# Nanobody variants against a bacterial cytoplasmic protein

The starting design is a 113-residue nanobody that sits on a bacterial cytoplasmic protein mainly through CDR2, with support from CDR1 and CDR3.

Target sequence: MPTQPLDPLTAREHTSRHRDALEASALCGCFYCLTTFPPTEIQEWWDDETTAVCPHCGVDAIIGDSVVALTPEFLKAMQAYWFQD

Starting design: QVQLVESGGGLVQPGRSLRLSCAASGYSISHAQVAWYRQAPGKQRELVASIGFGDSTSYADSVKGRFTISRDNGKNTVYLQMNSLKPEDTAVYYCNVRSKNYWGQGTQVTVSS

Predicted complex (target, then binder):
Amino acid sequence: MPTQPLDPLTAREHTSRHRDALEASALCGCFYCLTTFPPTEIQEWWDDETTAVCPHCGVDAIIGDSVVALTPEFLKAMQAYWFQD
Amino acid sequence: QVQLVESGGGLVQPGRSLRLSCAASGYSISHAQVAWYRQAPGKQRELVASIGFGDSTSYADSVKGRFTISRDNGKNTVYLQMNSLKPEDTAVYYCNVRSKNYWGQGTQVTVSS
């Protein structure tokens, strides 16, 4: 199955107010701490219960595999683009 | 060399408003998770409001509807607009960048008739 690359700036639109996309995902990934987990592990939601907070590090930097190919390389690219000094 | 400086505190009467600023230097807060905490004398520090990576927000129940957190990337500053202030809002207010666990020195807010 072809995997569409998604540049970090475009991918940002899928990182908030994204509950439906996360609940449609098999795995979610945090691009701050680079962990992956099923959406059922998410315990905290911001923006009136629509934006996920990472259950491992507490940063709202989550994206689900319903919208991207959730690879370690993708998560590292997101981390580098948004969080590296 | 990262520095957070809170400002905008003061003594105000109940029902008035204040706007707090948390100005960052040496670090861009444009995509950082930033929170305001407060600590009243003899109490534990409590979370007041948060703004996240995508400008998502969360508020403590005691301030929801009265306080608004916002970010100005051009000034590298996060704000806390505090409306309808009550005596129980009296505290030292601190800003925090979660990813670095960096804190400012705080700004005093006193609400008293």

Numbering is sequential along each chain and follows no antibody scheme. In CDR2, Phe53 lies among the target's Arg12, Thr15, Phe31, Trp82 and Phe83. Binder Gln33, Ser50, Ser56 and Ser58 gather around target Trp46, while binder Thr57 pairs backbones with target Asp47. CDR3 reaches the target's Tyr32, Cys57, Gly58 and Asp85.

Every structure and outcome here comes from computation, with no assay behind it. Each mutant is compared with the parent sequence, meaning the best design up to that point.

## S56R and S99G

Together, S56R in CDR2 and S99G in CDR3 are predicted to diminish binding. In the parent sequence, Ser56 rests against target Trp46 and Thr51 and hydrogen-bonds to Asp47, while Ser99 touches target Tyr32. The mutant cannot be placed reliably. Arginine may be too bulky here, but its effect cannot be separated from the glycine's.

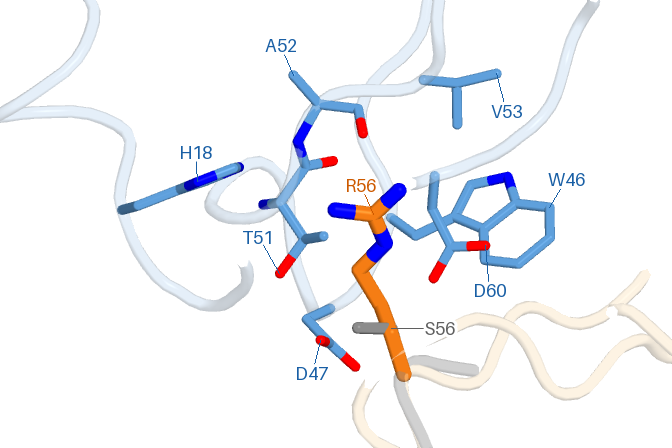
S56R overlaid on the parent pose near target Trp46, Asp47 and Thr51, with the old side chain gray, the new one orange and target residues blue. Dashes in these pictures mark polar contacts in a single prediction; the discussion ignores those that don't recur across predictions.

## Q33P and S58N

Pairing Q33P in CDR1 with S58N in CDR2 diminishes predicted binding. Both original residues touch target Trp46, and Gln33 also hydrogen-bonds to target Asp60 and the Gly58 backbone. No dependable pose emerges. Proline cannot donate hydrogen bonds and restricts the backbone, either of which could contribute.

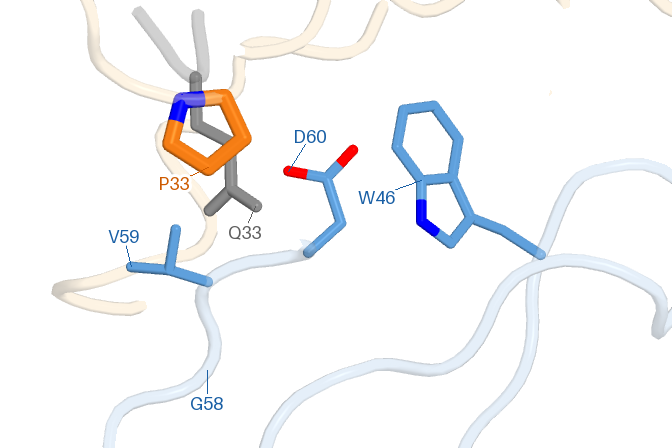
Q33P beside target Trp46, Gly58 and Asp60.

## G54S and S58R

The CDR2 changes G54S and S58R are predicted to boost binding greatly. Gly54 only grazes the target, whereas Ser54 sits against target Thr15 and hydrogen-bonds to Asp60 through both backbone and side chain. Arg58 keeps the old serine's contact with target Trp46. Elsewhere, Phe53 gains target Ala61, and Ser99 slips from target Tyr32.

A small hydroxyl is a natural partner for a nearby carboxylate, though the arginine may share the credit. Both changes enter the parent sequence.

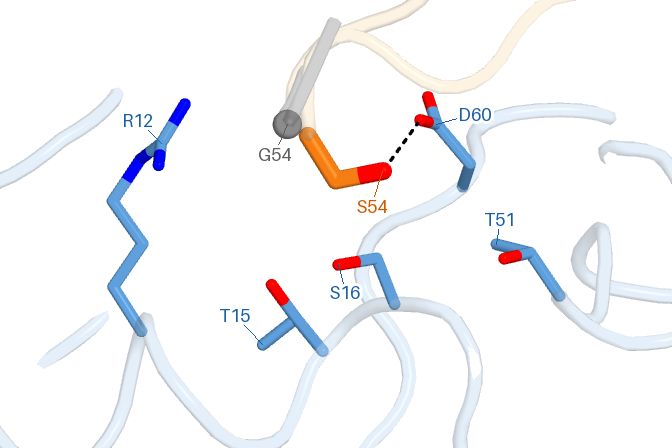
G54S among target Arg12, Thr15, Ser16 and Asp60.

## S54G and S56G

Replacing two CDR2 serines through S54G and S56G is predicted to diminish binding sharply. Gly54 keeps only the backbone bond to target Asp60. Ser56, which in this parent also bonds to Asp60 and touches target Trp46 and Thr51, gives way to a glycine that hardly reaches the target. Binder Gln33 and Phe53 lose contacts too, although His31 and Ser99 gain some. The two hydroxyls plausibly hold the loop around Asp60.

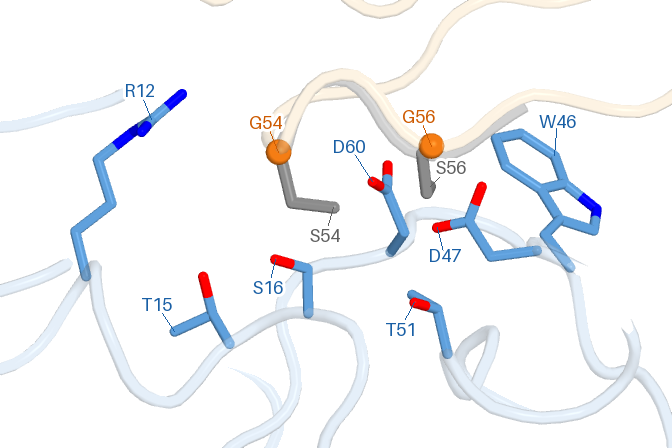
S54G and S56G with target Thr15, Trp46, Thr51 and Asp60.

## S50M and S54Q

With S50M and S54Q, both in CDR2, predicted binding is greatly diminished. Met50 touches target Trp46 as serine does. Gln54 hydrogen-bonds to target Arg12 and Thr15 but gives up Asp60, and binder Phe53 loses its backbone bond to Arg12 and its contact with Ala61. The new bonds seem a poor exchange, though methionine's bulk may also matter.

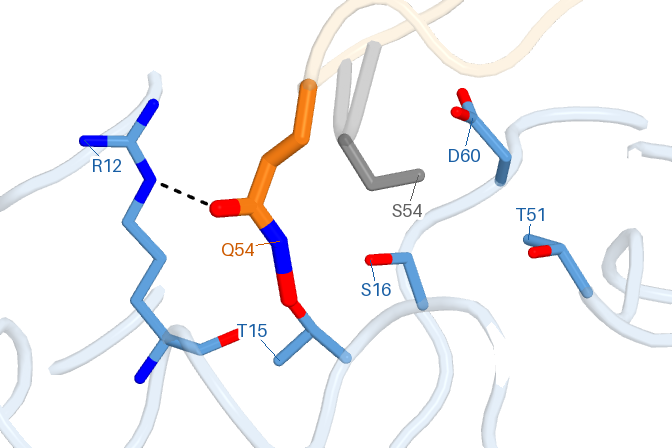
S54Q near target Arg12, Thr15 and Asp60.

## S99N

On its own, S99N in CDR3 leaves predicted binding essentially unchanged. Ser99 only brushes target Tyr32, while the longer asparagine hydrogen-bonds to it. Such a bond may do little more than replace one to water. The parent sequence keeps serine.

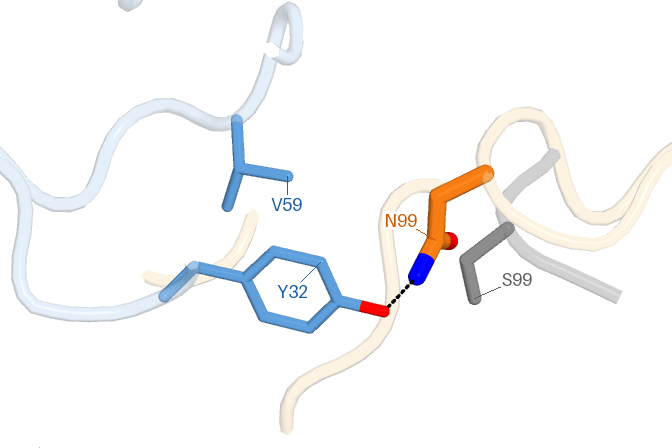
S99N next to target Tyr32 and Val59.

## F53T and S54D

The CDR2 mutant carrying F53T and S54D is predicted to diminish binding severely, and its placement is uncertain. Threonine lacks the ring that Phe53 sets against target Phe31, Trp82 and Phe83. Aspartate puts a negative charge where Ser54 bonds to target Asp60. Lost packing and charge repulsion are both plausible causes.

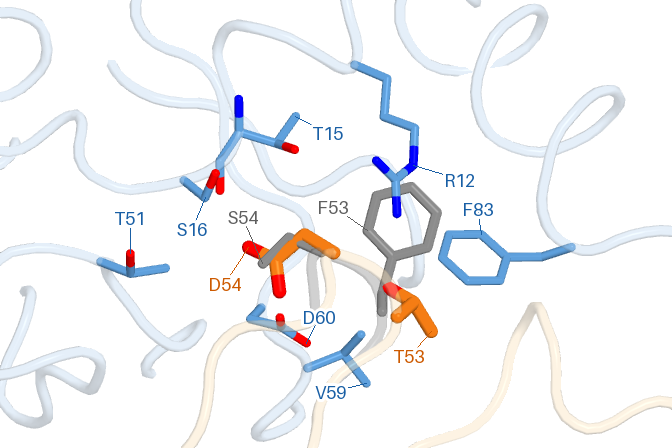
F53T and S54D overlaid on the parent pose, with target Arg12, Asp60 and Phe83.

## F53A

Trimming the CDR2 ring away with F53A is predicted to diminish binding. Ala53 retains the backbone bond to target Asp60, but of phenylalanine's broad packing only the contact with target Phe83 survives. Neighbouring Ser54 also loses target Thr15. This single change isolates the ring's value, which probably lies in filling a largely hydrophobic pocket.

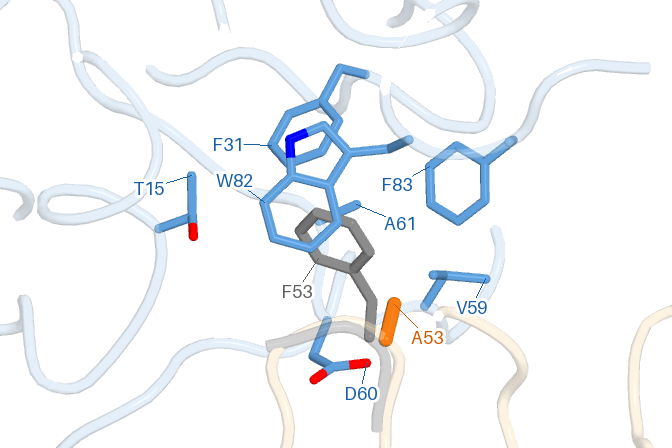
F53A facing target Phe31, Ala61, Trp82 and Phe83.

## S54N and T57V

Predicted binding diminishes when CDR2 takes S54N and T57V. Val57 preserves threonine's backbone bonds to target Asp47. Asn54 leaves target Asp60 for Arg12, Thr15 and Ser16, and binder Phe53 loses the same contacts as in the Gln54 mutant. The resemblance suggests that an amide at position 54 unsettles the loop, although neither mutant tests it alone.

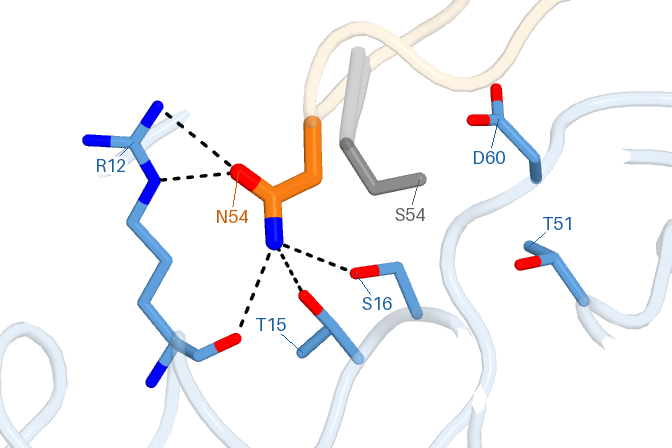
S54N with target Arg12, Thr15, Ser16 and Asp60.

## S50F and G52H

Introducing S50F and G52H into CDR2 is expected to diminish binding greatly. In the parent sequence, Ser50 lies against target Trp46, and Gly52 skims Trp46 and Asp60. The mutant has no trustworthy pose, perhaps because two rings cannot fit where the binder's backbone runs so close to the target.

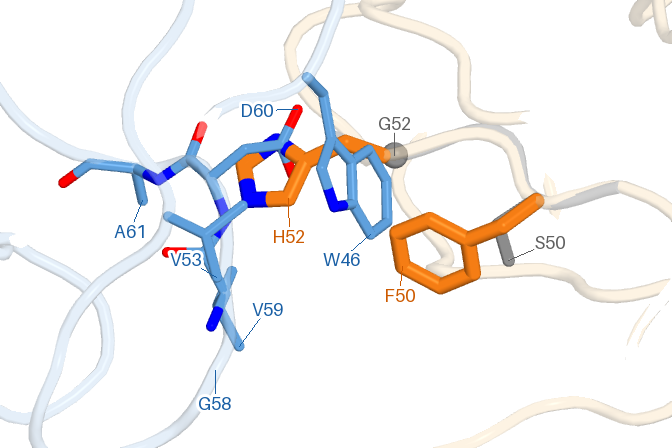
S50F and G52H overlaid on the parent pose beside target Trp46 and Asp60.

## R98Y

The single CDR3 change R98Y is predicted to boost binding. Although Arg98 reaches the target in the starting design, it has no stable contact in the current parent. Tyr98 hydrogen-bonds to the backbone of target Cys57 and lies against Gly58 and Val59. A flat, fairly rigid ring probably suits this exposed backbone better than a flexible charged chain. Tyr98 is carried forward.

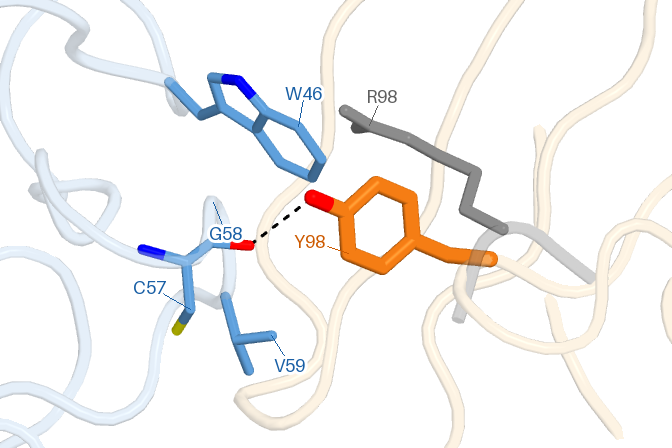
R98Y alongside target Cys57, Gly58 and Val59.

## R58K and S99N

Combining R58K in CDR2 with S99N in CDR3 boosts predicted binding. In this parent, Arg58 forms a salt bridge with target Glu44 and touches Trp46, and lysine does both as well. Asn99 replaces a glancing contact with a backbone hydrogen bond to target Tyr32.

The earlier neutral result for S99N might point to lysine, but that parent lacks Tyr98, and the contacts do not settle the question. Both changes join the parent sequence.

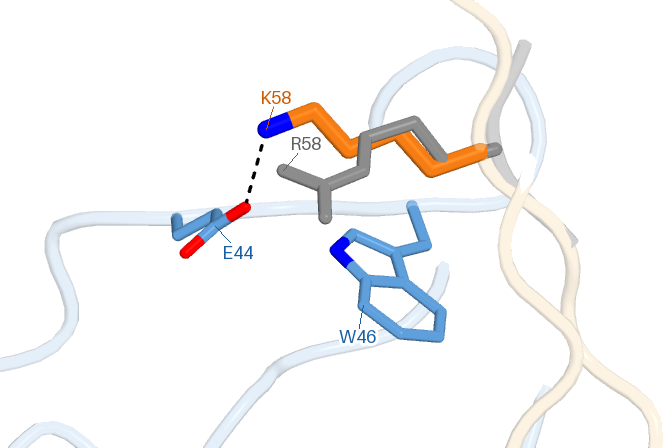
R58K with target Glu44 and Trp46.

## H31F and F53P

H31F in CDR1 and F53P in CDR2 are together predicted to diminish binding steeply. His31 touches target Trp82, whereas the new phenylalanine finds no lasting partner. The pose shifts, leaving Pro53 against target Tyr32 and Val59, outside the pocket. Ser54 also loses its side-chain bond to target Asp60, and Tyr98 its packing against target Gly58. Losing the Phe53 ring likely contributes, as F53A suggests.

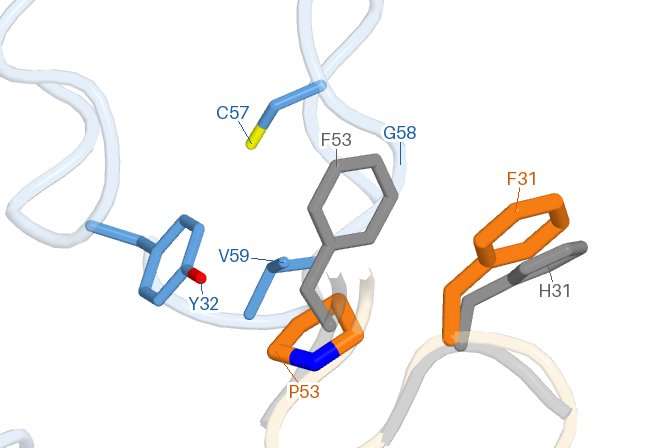
H31F and F53P, with the parent binder overlaid on the new pose near target Tyr32 and Val59.

## I51L and Y98R

Making I51L in CDR2 and Y98R in CDR3 diminishes computed binding. Position 51 has only marginal contact with target Trp46 either way. Arg98 gives up tyrosine's hold on target Cys57, Gly58 and Val59 and merely brushes Trp46. A new salt bridge from binder Lys64 to target Asp48 does not compensate. Given the R98Y result, losing tyrosine is the likelier cause.

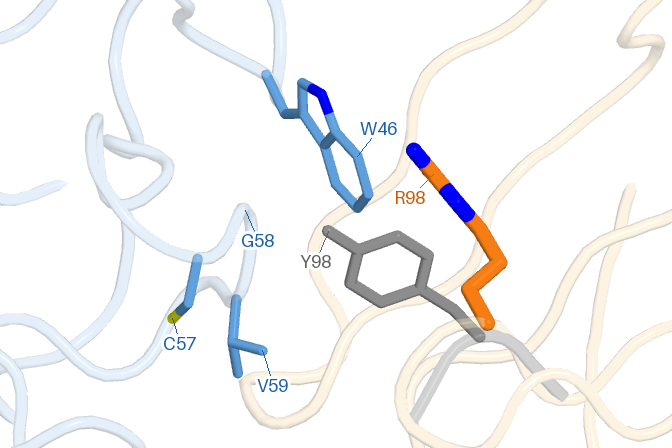
Y98R near target Trp46, Cys57, Gly58 and Val59.

## Q33P and S54D

Binding is predicted to diminish greatly with Q33P in CDR1 and S54D in CDR2. The parent's Gln33 touches target Trp46 and bonds to the Gly58 backbone, while its Ser54 bonds to target Asp60. The mutant's contacts cannot be read reliably. Proline may distort the backbone and aspartate may repel Asp60, but neither is tested alone.

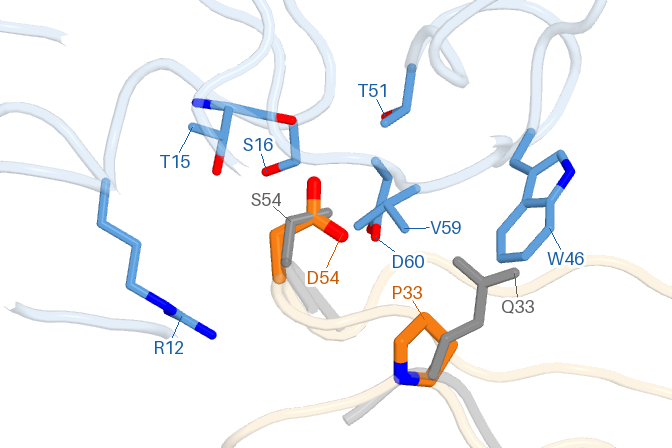
Q33P and S54D overlaid on the parent pose, with target Thr15, Trp46 and Asp60.

## G52H and D55W

The CDR2 pair G52H and D55W strongly diminishes predicted binding. Histidine adds bulk where Gly52 passes target Trp46 and Asp60, and tryptophan removes the charge behind Asp55's salt bridge with target Arg12. With no reliable pose, crowding and the lost bridge remain only possible explanations.

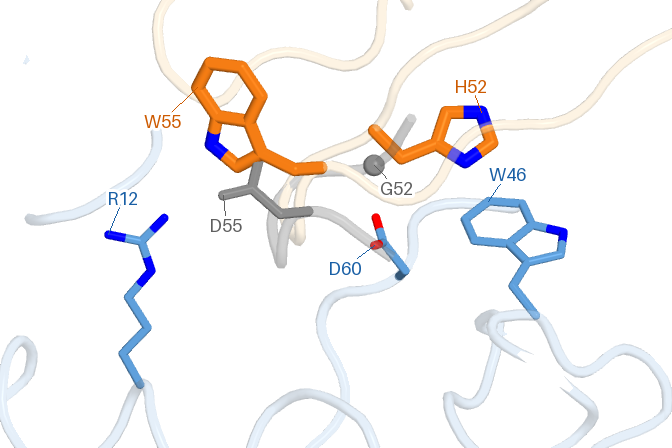
G52H and D55W beside target Arg12, Trp46 and Asp60.

## S56L and K58L

Placing leucines in CDR2 through S56L and K58L is predicted to diminish binding sharply, and the mutant finds no convincing pose. Both original residues touch target Trp46, but leucine can supply neither Ser56's hydrogen bond to target Asp60 nor Lys58's salt bridge with target Glu44. The acidic surroundings of this tryptophan appear to favor polar partners.

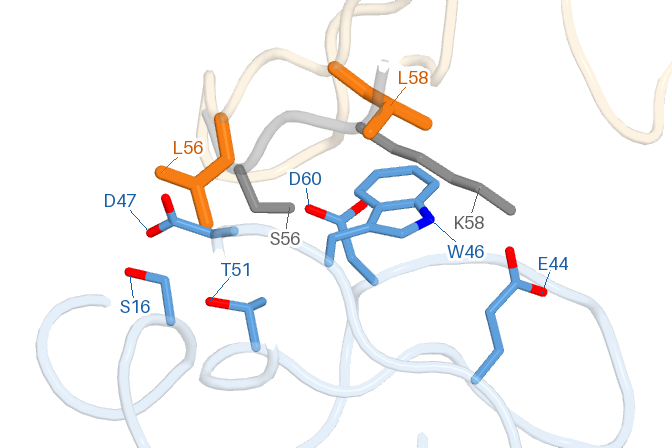
S56L and K58L among target Glu44, Trp46, Thr51 and Asp60.

## What this target wants from a binder

The best design in the series carries G54S, S58K, R98Y and S99N. It has a confidently modelled interface and is predicted to bind far better than the starting design.

Final sequence: QVQLVESGGGLVQPGRSLRLSCAASGYSISHAQVAWYRQAPGKQRELVASIGFSDSTKYADSVKGRFTISRDNGKNTVYLQMNSLKPEDTAVYYCNVYNKNYWGQGTQVTVSS

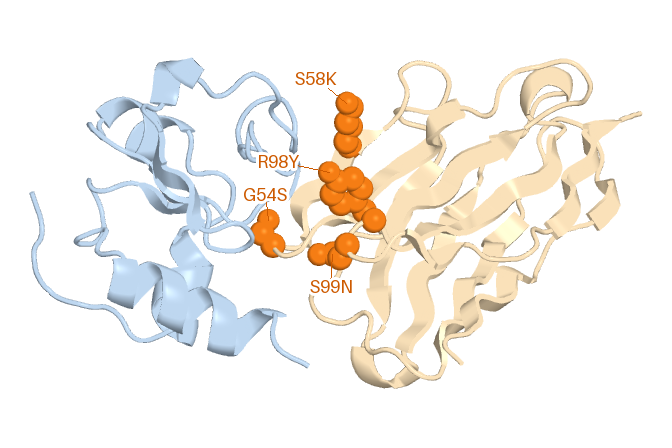
The whole final complex, with the target pale blue, the binder pale orange and the side chains that differ from the start as orange spheres.

The predictions favor an interface centred on CDR2. An aromatic ring at binder position 53 fills the pocket lined by target Phe31, Trp82 and Phe83, and small hydroxyl side chains at 54 and 56 bond to target Asp60. Around them, binder Asp55 and Lys58 pair with target Arg12 and Glu44, and the backbone at 57 holds target Asp47. In CDR3, tyrosine is preferred to arginine at 98, against target Cys57 to Val59, while the value of Asn99 is less certain.

Paired changes suggest, more tentatively, keeping glutamine at binder position 33 and small residues at 50 and 52. The predictions disfavor proline at 33 or 53, an amide or acid at 54, bulk at 56, and removal of the ring at 53.